The target was the type II secretion system pilot lipoprotein GspS-beta from Salinivibrio: MRLVKVLLMTGLGLILSACSSTQHDQAAEAATQRADMIAQLLPMDIEGYSLVRARAQDVIIELTLLEKNAKKAPGQLFSGLERRYCEDNDIRNMLDSGISYTILVRDTRGRQVLKNAIDATGCAS

The starting design was an 88-residue minibinder: QQQQEEEEEEEEEEEEMFNMFLAFMVKFQKKMIKMQKEMKELEGMDGEERERKKKKMKKKFRKQMKRAFQKMQRKYKERKEELEEEEQ

Modelled complex:
């Protein structure tokens, strides 16, 4: 009786944990792959910004930009990127699946001047 | 009025060039999402052949996006120089 109950509870728990863990692990792997692919093209300089780092932590892709004499403020960069990511169906579906971006902007002295997320919650507001 | 029109043109020019960058970031993400979907379609293959094809797809994607970024960068610089010359 006790061995049968333990096997059933263990089996059910393993199945549920494996399914949840597998989906999360797949999302984290996808985020890592994306960050790696972006990183292989860095640095990317445009419009007074330089994208210098792309790294995933779990399901979050952190993009680090340096502000170099840009005419557009970091908040304008973030808002423009967020709007376009939320409006694109393919990217929005990815955000809804749990993958997100963190936009980190530093000035030329290394100070953080912006750190904001682009995620499904932000798109819904 | 002439000065106001010139200021409005400069703002439009800056917005146009800025939008080129944002559009590239969207295009890059969309193509990466497509590549990852194509890689999932390979899961029915033999493990060694699957990994070899995934590696080839990643290399092709990197080369294509590097070329696209360089092309966008050239367009951005050319457009910026043209606009600055027209304003002088």
């Amino acid at each position: 009786m006790r061995l049968v109950k333990v096997l059933l509870m263990t089996g059910l728990g393993l199945i549920l944990s494996a399914c949840s863990s597998t989906q999360h692990d797949q999302a984290a792997e996808a985020a890592t792959q994306r960050a790696d692919m972006i990183a292989q093209l860095l640095p990317m300089d445009i419009e007074g910004y330089s994208l210098v780092r792309a790294r995933a932590q779990d399901v979050i892709i952190e993009l680090t930009l340096l502000e170099k004499n840009a005419k557009k403020a970091p908040g304008q960069l973030f808002s423009g990127l967020e709007r376009r990511y939320c409006e694109d169906n393919d990217i929005r579906n990815m955000l809804d699946s749990g993958i997100s971006y963190t936009i980190l902007v530093r000035d030329t002295r290394g100070r953080q001047v912006l750190k904001n997320a682009i995620d499904a919650t932000g798109c819904a507001s | 009025q002439q000065q106001q029109e010139e200021e409005e043109e400069e703002e439009e020019e800056e917005e146009e060039m800025f939008n080129m960058f944002l559009a590239f970031m969207v295009k890059f993400q969309k193509k990466m999402i497509k590549m990852q979907k194509e890689m999932k379609e390979l899961e029915g293959m033999d493990g060694e052949e699957r990994e070899r094809k995934k590696k080839k797809m990643k290399k092709k994607f990197r080369k294509q996006m590097k070329r696209a970024f360089q092309k966008m960068q050239r367009k951005y610089k050319e457009r910026k120089e043209e606009l600055e010359e027209e304003e002088q």

The site combined nonpolar target residues, including M37, I38, L41, M44, I46, L77, L81 and I91, with charged ones such as R34, E47, K72, R84, D88 and D90. The binder's first helix ran across it, and the second helix met the stretch from target Q33 to E47. All structures and outcomes here were computed, so each verdict came from a prediction and none from an assay.

## Mutant 1: position 28

With F to L at position 28, predicted affinity went up. In the first helix, binder F28 had rested against target I38 and L41, whereas leucine touched only I38. A smaller nonpolar side chain may have fitted this patch more comfortably, though the contacts alone did not explain the gain. This mutant became the running best.

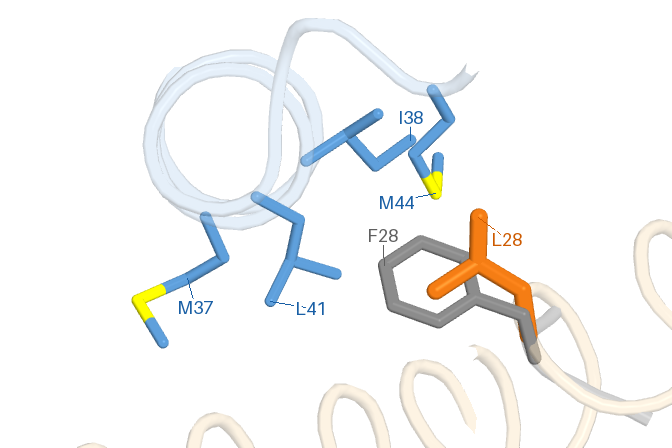
F to L at position 28 near target M37, I38, L41 and M44, with the old side chain gray, the new one orange and target residues blue. Dashes in these pictures mark polar contacts in a single prediction; the text counts only contacts that most of the models share.

## Mutant 2: position 28

In the model, L to N at position 28 appeared to leave the binder far worse at binding. Asparagine lost target I38 and only grazed L41, while binder K58 and R62 lost contacts with target M37 and Q40. An amide is close to leucine in size but needs hydrogen-bond partners, which this greasy patch probably could not supply. L28 stayed.

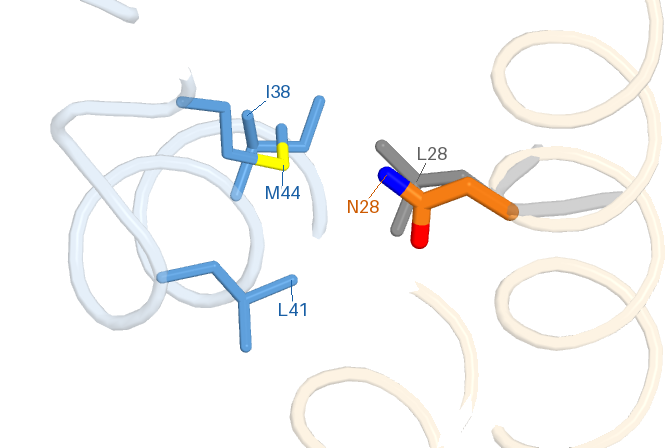
L to N at position 28, with target I38, L41 and M44.

## Mutant 3: positions 11, 14, 28 and 76

This mutant combined E to Y at position 11, E to R at position 14, L to Y at position 28 and Y to F at position 76. Its predicted binding strength was far lower than that of the running best.

Binder Y11 brushed target K72, and F76 lay against target I46. Binder E14 had touched target K71, so arginine put two positive charges close together. Y28 met target I38 and L41 and hydrogen-bonded to the backbone of M37 and I38, but binder F21, F24 and M65 each lost a nonpolar contact. Repulsion and crowding were both plausible causes, and could not be separated. None of the mutations was kept.

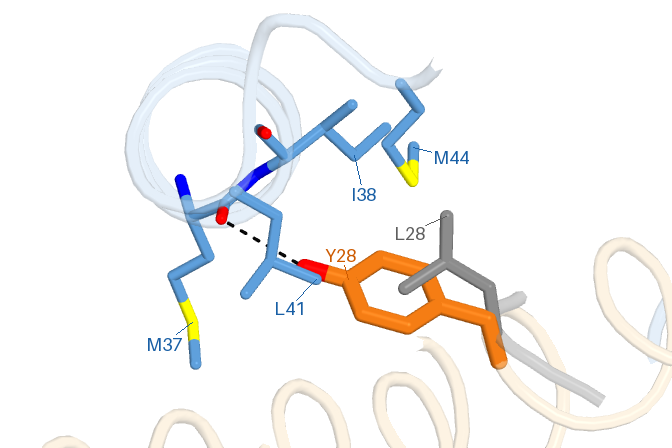
L to Y at position 28, with target M37, I38, L41 and M44.

## Mutant 4: position 11

For E to D at position 11, predicted affinity stayed about level. Neither acid made a lasting contact with the target, so shortening this first-helix side chain while preserving its charge probably mattered little. The running best was unchanged.

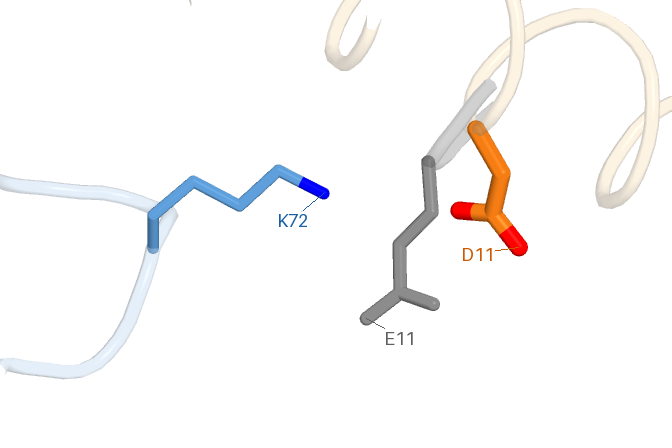
E to D at position 11, with target K72.

## Mutant 5: position 76

Y to H at position 76 appeared to leave the modelled binder no better or worse at binding. In the second helix, tyrosine had only skimmed target E47, and histidine settled against it. Binder L28 and Q36 meanwhile lost packing with target I38 and R34. Either ring seemed acceptable here, and Y76 was retained.

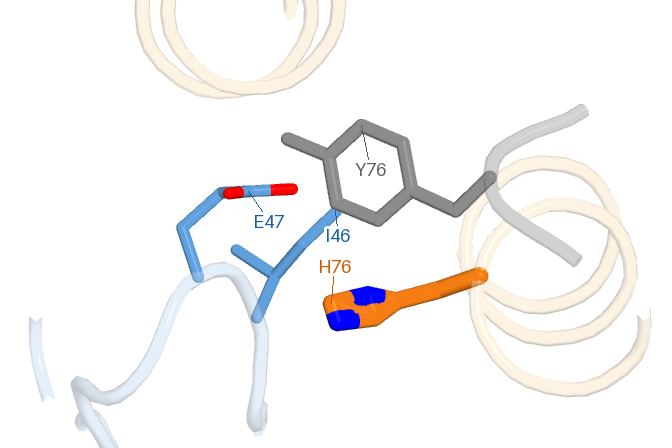
Y to H at position 76, with target I46 and E47.

## Mutant 6: position 65

Computed binding strength for M to L at position 65 was level with the running best. Methionine, in the second helix, had touched target L41, and leucine reached both L41 and M37. Other contacts shifted in both directions, with binder K58 losing target M37, for example. One medium-sized nonpolar residue apparently served as well as the other, and M65 stayed.

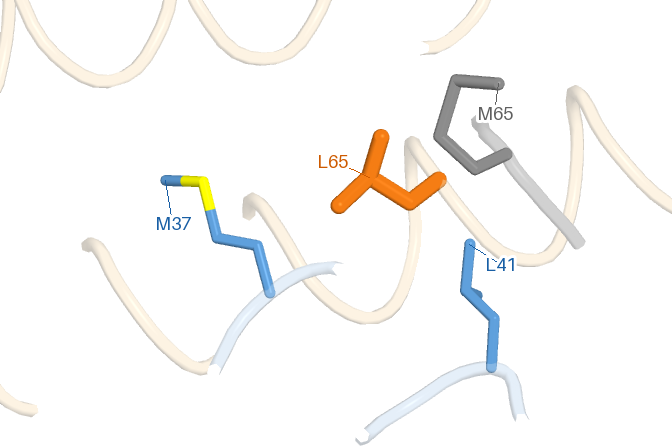
M to L at position 65, with target M37 and L41.

## Mutant 7: positions 11, 32, 33 and 36

The mutations were E to L at position 11, M to F at position 32, I to S at position 33 and Q to S at position 36. Predicted affinity fell sharply.

Position 11 still made no contact. Binder F32 kept target R34 and M37 but exchanged I38 for Q33. Binder I33 had covered target D90, I91 and M94, and serine offered only a hydrogen bond to R34. Binder Q36 had hydrogen-bonded to target Q33, R34 and the A30 backbone, and serine lost all of these. The two serines were probably too short, although no single mutation could be blamed. The set was discarded.

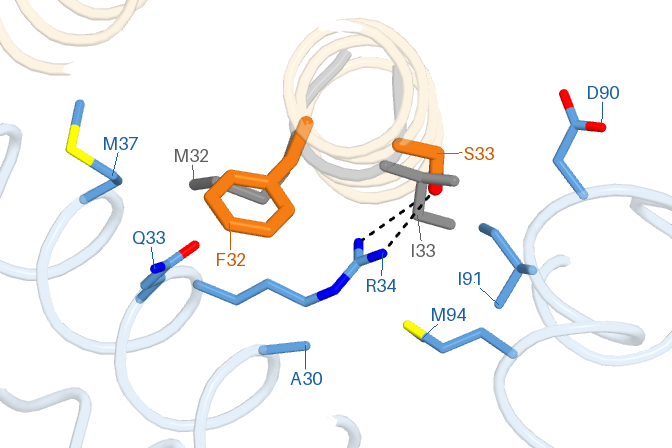
M to F at position 32 and I to S at position 33, with target residues including R34, M37, I38, D90, I91 and M94.

## Mutant 8: positions 29 and 76

In the model, Q to K at position 29 with Y to H at position 76 appeared to leave the binder far worse at binding. No reliable bound arrangement emerged, so the new contacts were unknown. Because H76 alone had been neutral, suspicion fell on K29. Binder Q29 had nestled among target Y85, I91 and Y101, hydrogen-bonding to Y101. Lysine cannot accept a hydrogen bond, and its charge may have been costly to bury there. Neither mutation was kept.

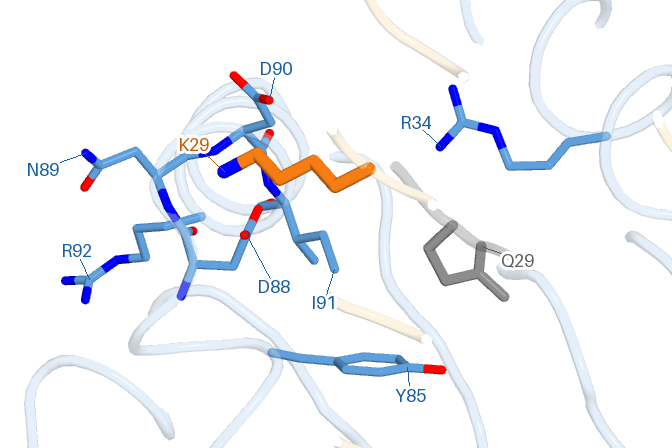
Q to K at position 29, with the mutant laid onto the earlier design's pose near target residues including R34, Y85, D90 and I91.

## Mutant 9: position 15

Predicted binding strength for E to N at position 15 seemed level with the running best. Binder E15 had formed a salt bridge with target K72, and asparagine touched and hydrogen-bonded to the same lysine. A neutral polar partner apparently sufficed. E15 remained.

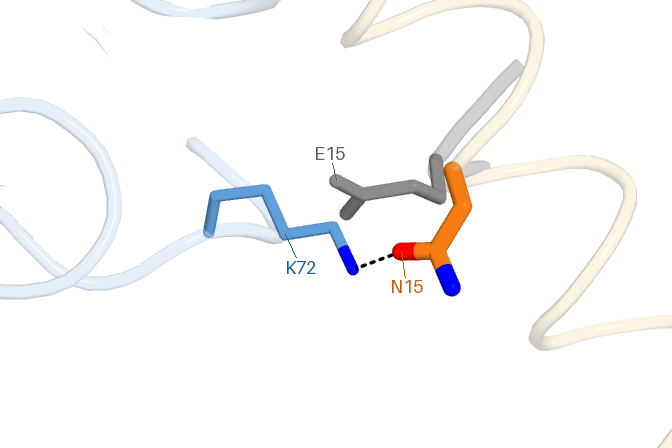
E to N at position 15, with target K72.

## Mutant 10: position 11

With E to Y at position 11 alone, predicted affinity was essentially flat. Glutamate had made no stable contact, and tyrosine merely brushed target K72. This suggested that the large loss in mutant 3 had come from its other mutations. The running best stood.

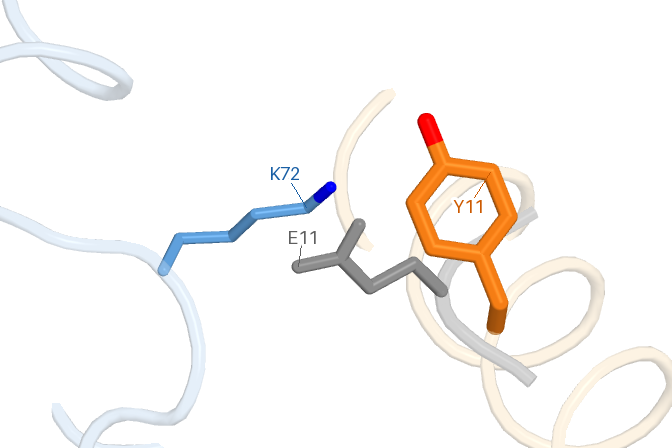
E to Y at position 11, with target K72.

## Mutant 11: position 33

I to V at position 33 appeared to leave the modelled binder worse at binding. Isoleucine had sat firmly against target D90, I91 and M94, while valine, one carbon smaller, made only glancing contact with R34, D90 and M94. It probably lost nonpolar packing without offering any polar interaction in return. The mutation was dropped.

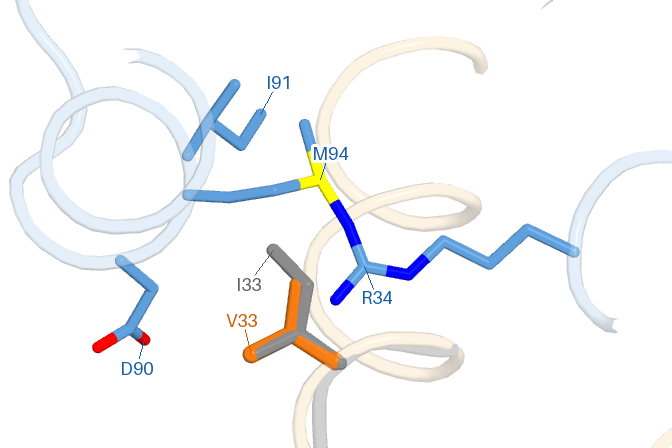
I to V at position 33, with target R34, D90, I91 and M94.

## Mutant 12: positions 18 and 21

For F to Y at position 18 with F to Q at position 21, computed binding strength was lower than for the running best. Binder Y18 kept target K72 and L77, and added E47 and a hydrogen bond to the Q76 backbone. Binder Q21 kept target I46 but lost L77, touching E47 and hydrogen-bonding to the backbone of D45 and E47. Binder M72 also lost target I46. The new hydrogen bonds may not have repaid the cost of taking polar groups out of water. Both mutations were set aside.

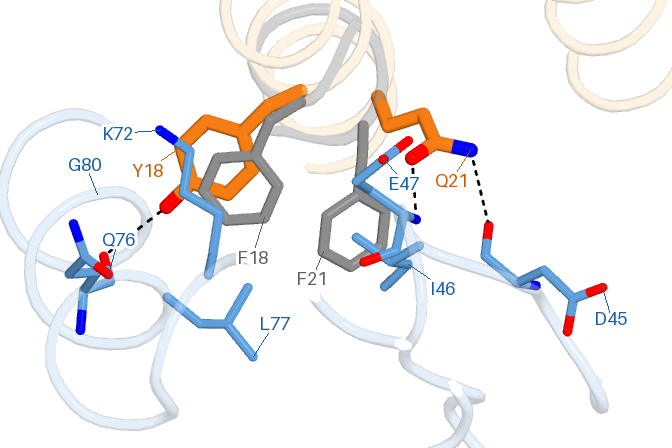
F to Y at position 18 and F to Q at position 21, with target D45, I46, E47, K72, Q76, L77 and G80.

## Mutant 13: positions 21 and 32

With F to T at position 21 and M to L at position 32, predicted affinity rose. Binder T21 kept target I46 and lost L77, while L32 preserved methionine's contacts with target R34, M37 and I38. Nearby, binder M17 reached target E47, and binder M25 gained target I46 and a hydrogen bond from its backbone to Y85.

Target L77 and the contact from binder M72 to I46 were lost here just as in mutant 12, so those losses alone could not explain that result. A smaller residue at 21 may have let the helix settle, or leucine may have fitted better at 32. The pair entered the running best together.

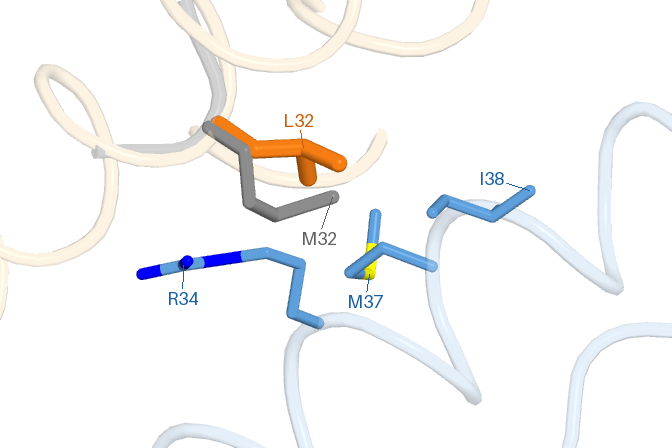
M to L at position 32, with target R34, M37 and I38.

## Mutant 14: positions 23, 33, 37 and 86

This mutant carried A to D at position 23, I to N at position 33, K to R at position 37 and E to L at position 86. In the model, it appeared better at binding the target.

Binder A23 had barely reached target R84, and aspartate formed a salt bridge with it. Binder N33 gave up target I91 and M94 but hydrogen-bonded to R34 and to both the side chain and backbone of D90. Binder R37 made a salt bridge to D90 where lysine had made no steady contact, while binder K30 lost its own bridge to D90. Position 86 stayed clear of the target.

Unlike valine, asparagine could replace lost packing with polar bonds, and it had more partners than serine had found. Better matching of the target's charges was a plausible reason for the gain, though no mutation was isolated. All four were carried forward.

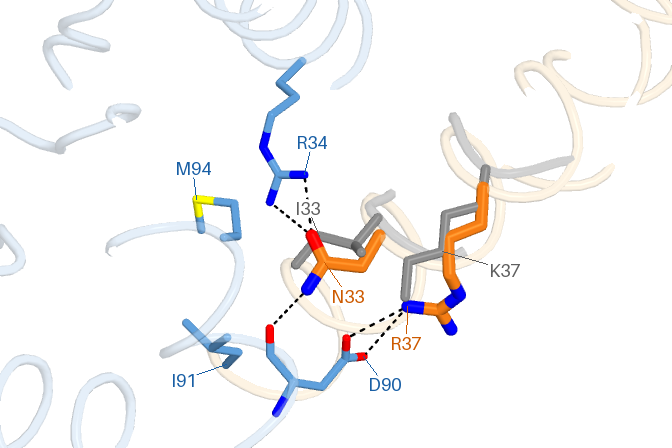
I to N at position 33 and K to R at position 37, with target R34, D90, I91 and M94.

## Mutant 15: position 66

Predicted binding strength for K to A at position 66 seemed level with the running best. The second-helix lysine had leaned on target L41, and alanine lost that contact. It had probably contributed little, perhaps because other binder residues also covered L41. K66 stayed.

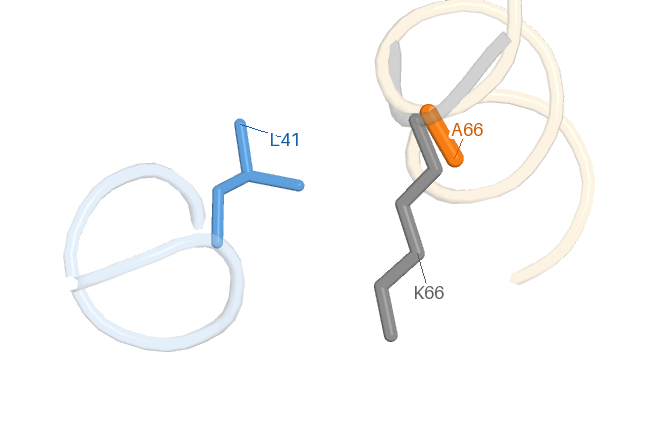
K to A at position 66, with target L41.

## Mutant 16: positions 23 and 25

With D to S at position 23 and M to L at position 25, predicted affinity held about steady. Serine replaced the salt bridge to target R84 with a hydrogen bond. Binder M25 had lain against target L81 and Y85, while leucine lay against I46 and L81 and hydrogen-bonded to Y85 through its backbone. Both may have been adequate substitutes, or their effects may have cancelled. Neither was adopted.

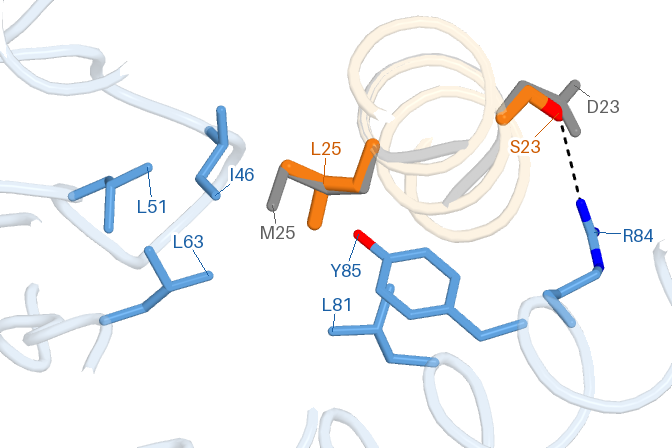
M to L at position 25 and D to S at position 23, with target I46, L51, L63, L81, R84 and Y85.

## What the target wanted

The best design overall was mutant 14, predicted to bind far better than the start: QQQQEEEEEEEEEEEEMFNMTLDFMVKLQKKLNKMQREMKELEGMDGEERERKKKKMKKKFRKQMKRAFQKMQRKYKERKEELEELEQ

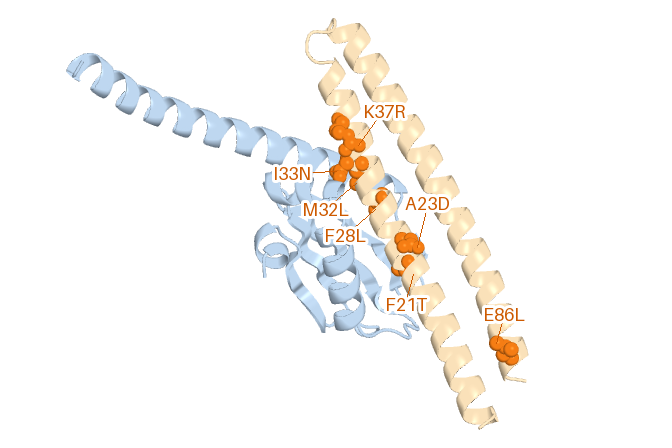
The whole final complex, with the target pale blue, the binder pale orange and side chains that differ from the start as orange spheres.

The predictions favored a nonpolar face on the first helix. Binder F18, L22, F24, M25 and V26 covered target L77, L81, M44 and Y85, though most were never varied. Compact leucine suited position 28 beside target I38, and L32 with a small T21 did well as a pair. The second helix added cover over target M37, L41 and M44, with methionine or leucine equally acceptable at position 65.

They also favored polar side chains long enough to reach their partners: binder Q29 at target Y101, Q36 at Q33 and R34, and, as a group, N33 and R37 at D90 with D23 at R84. Positions 11, 15, 66 and 76 tolerated the single mutations tried.

The clearest things to avoid, by prediction, were asparagine at 28, valine at 33 and probably lysine at 29. Arginine at 14 beside target K71, tyrosine at 28, the Y18 and Q21 pair, and F32 with serines at 33 and 36 were also suspect, but only as members of combinations predicted to bind worse.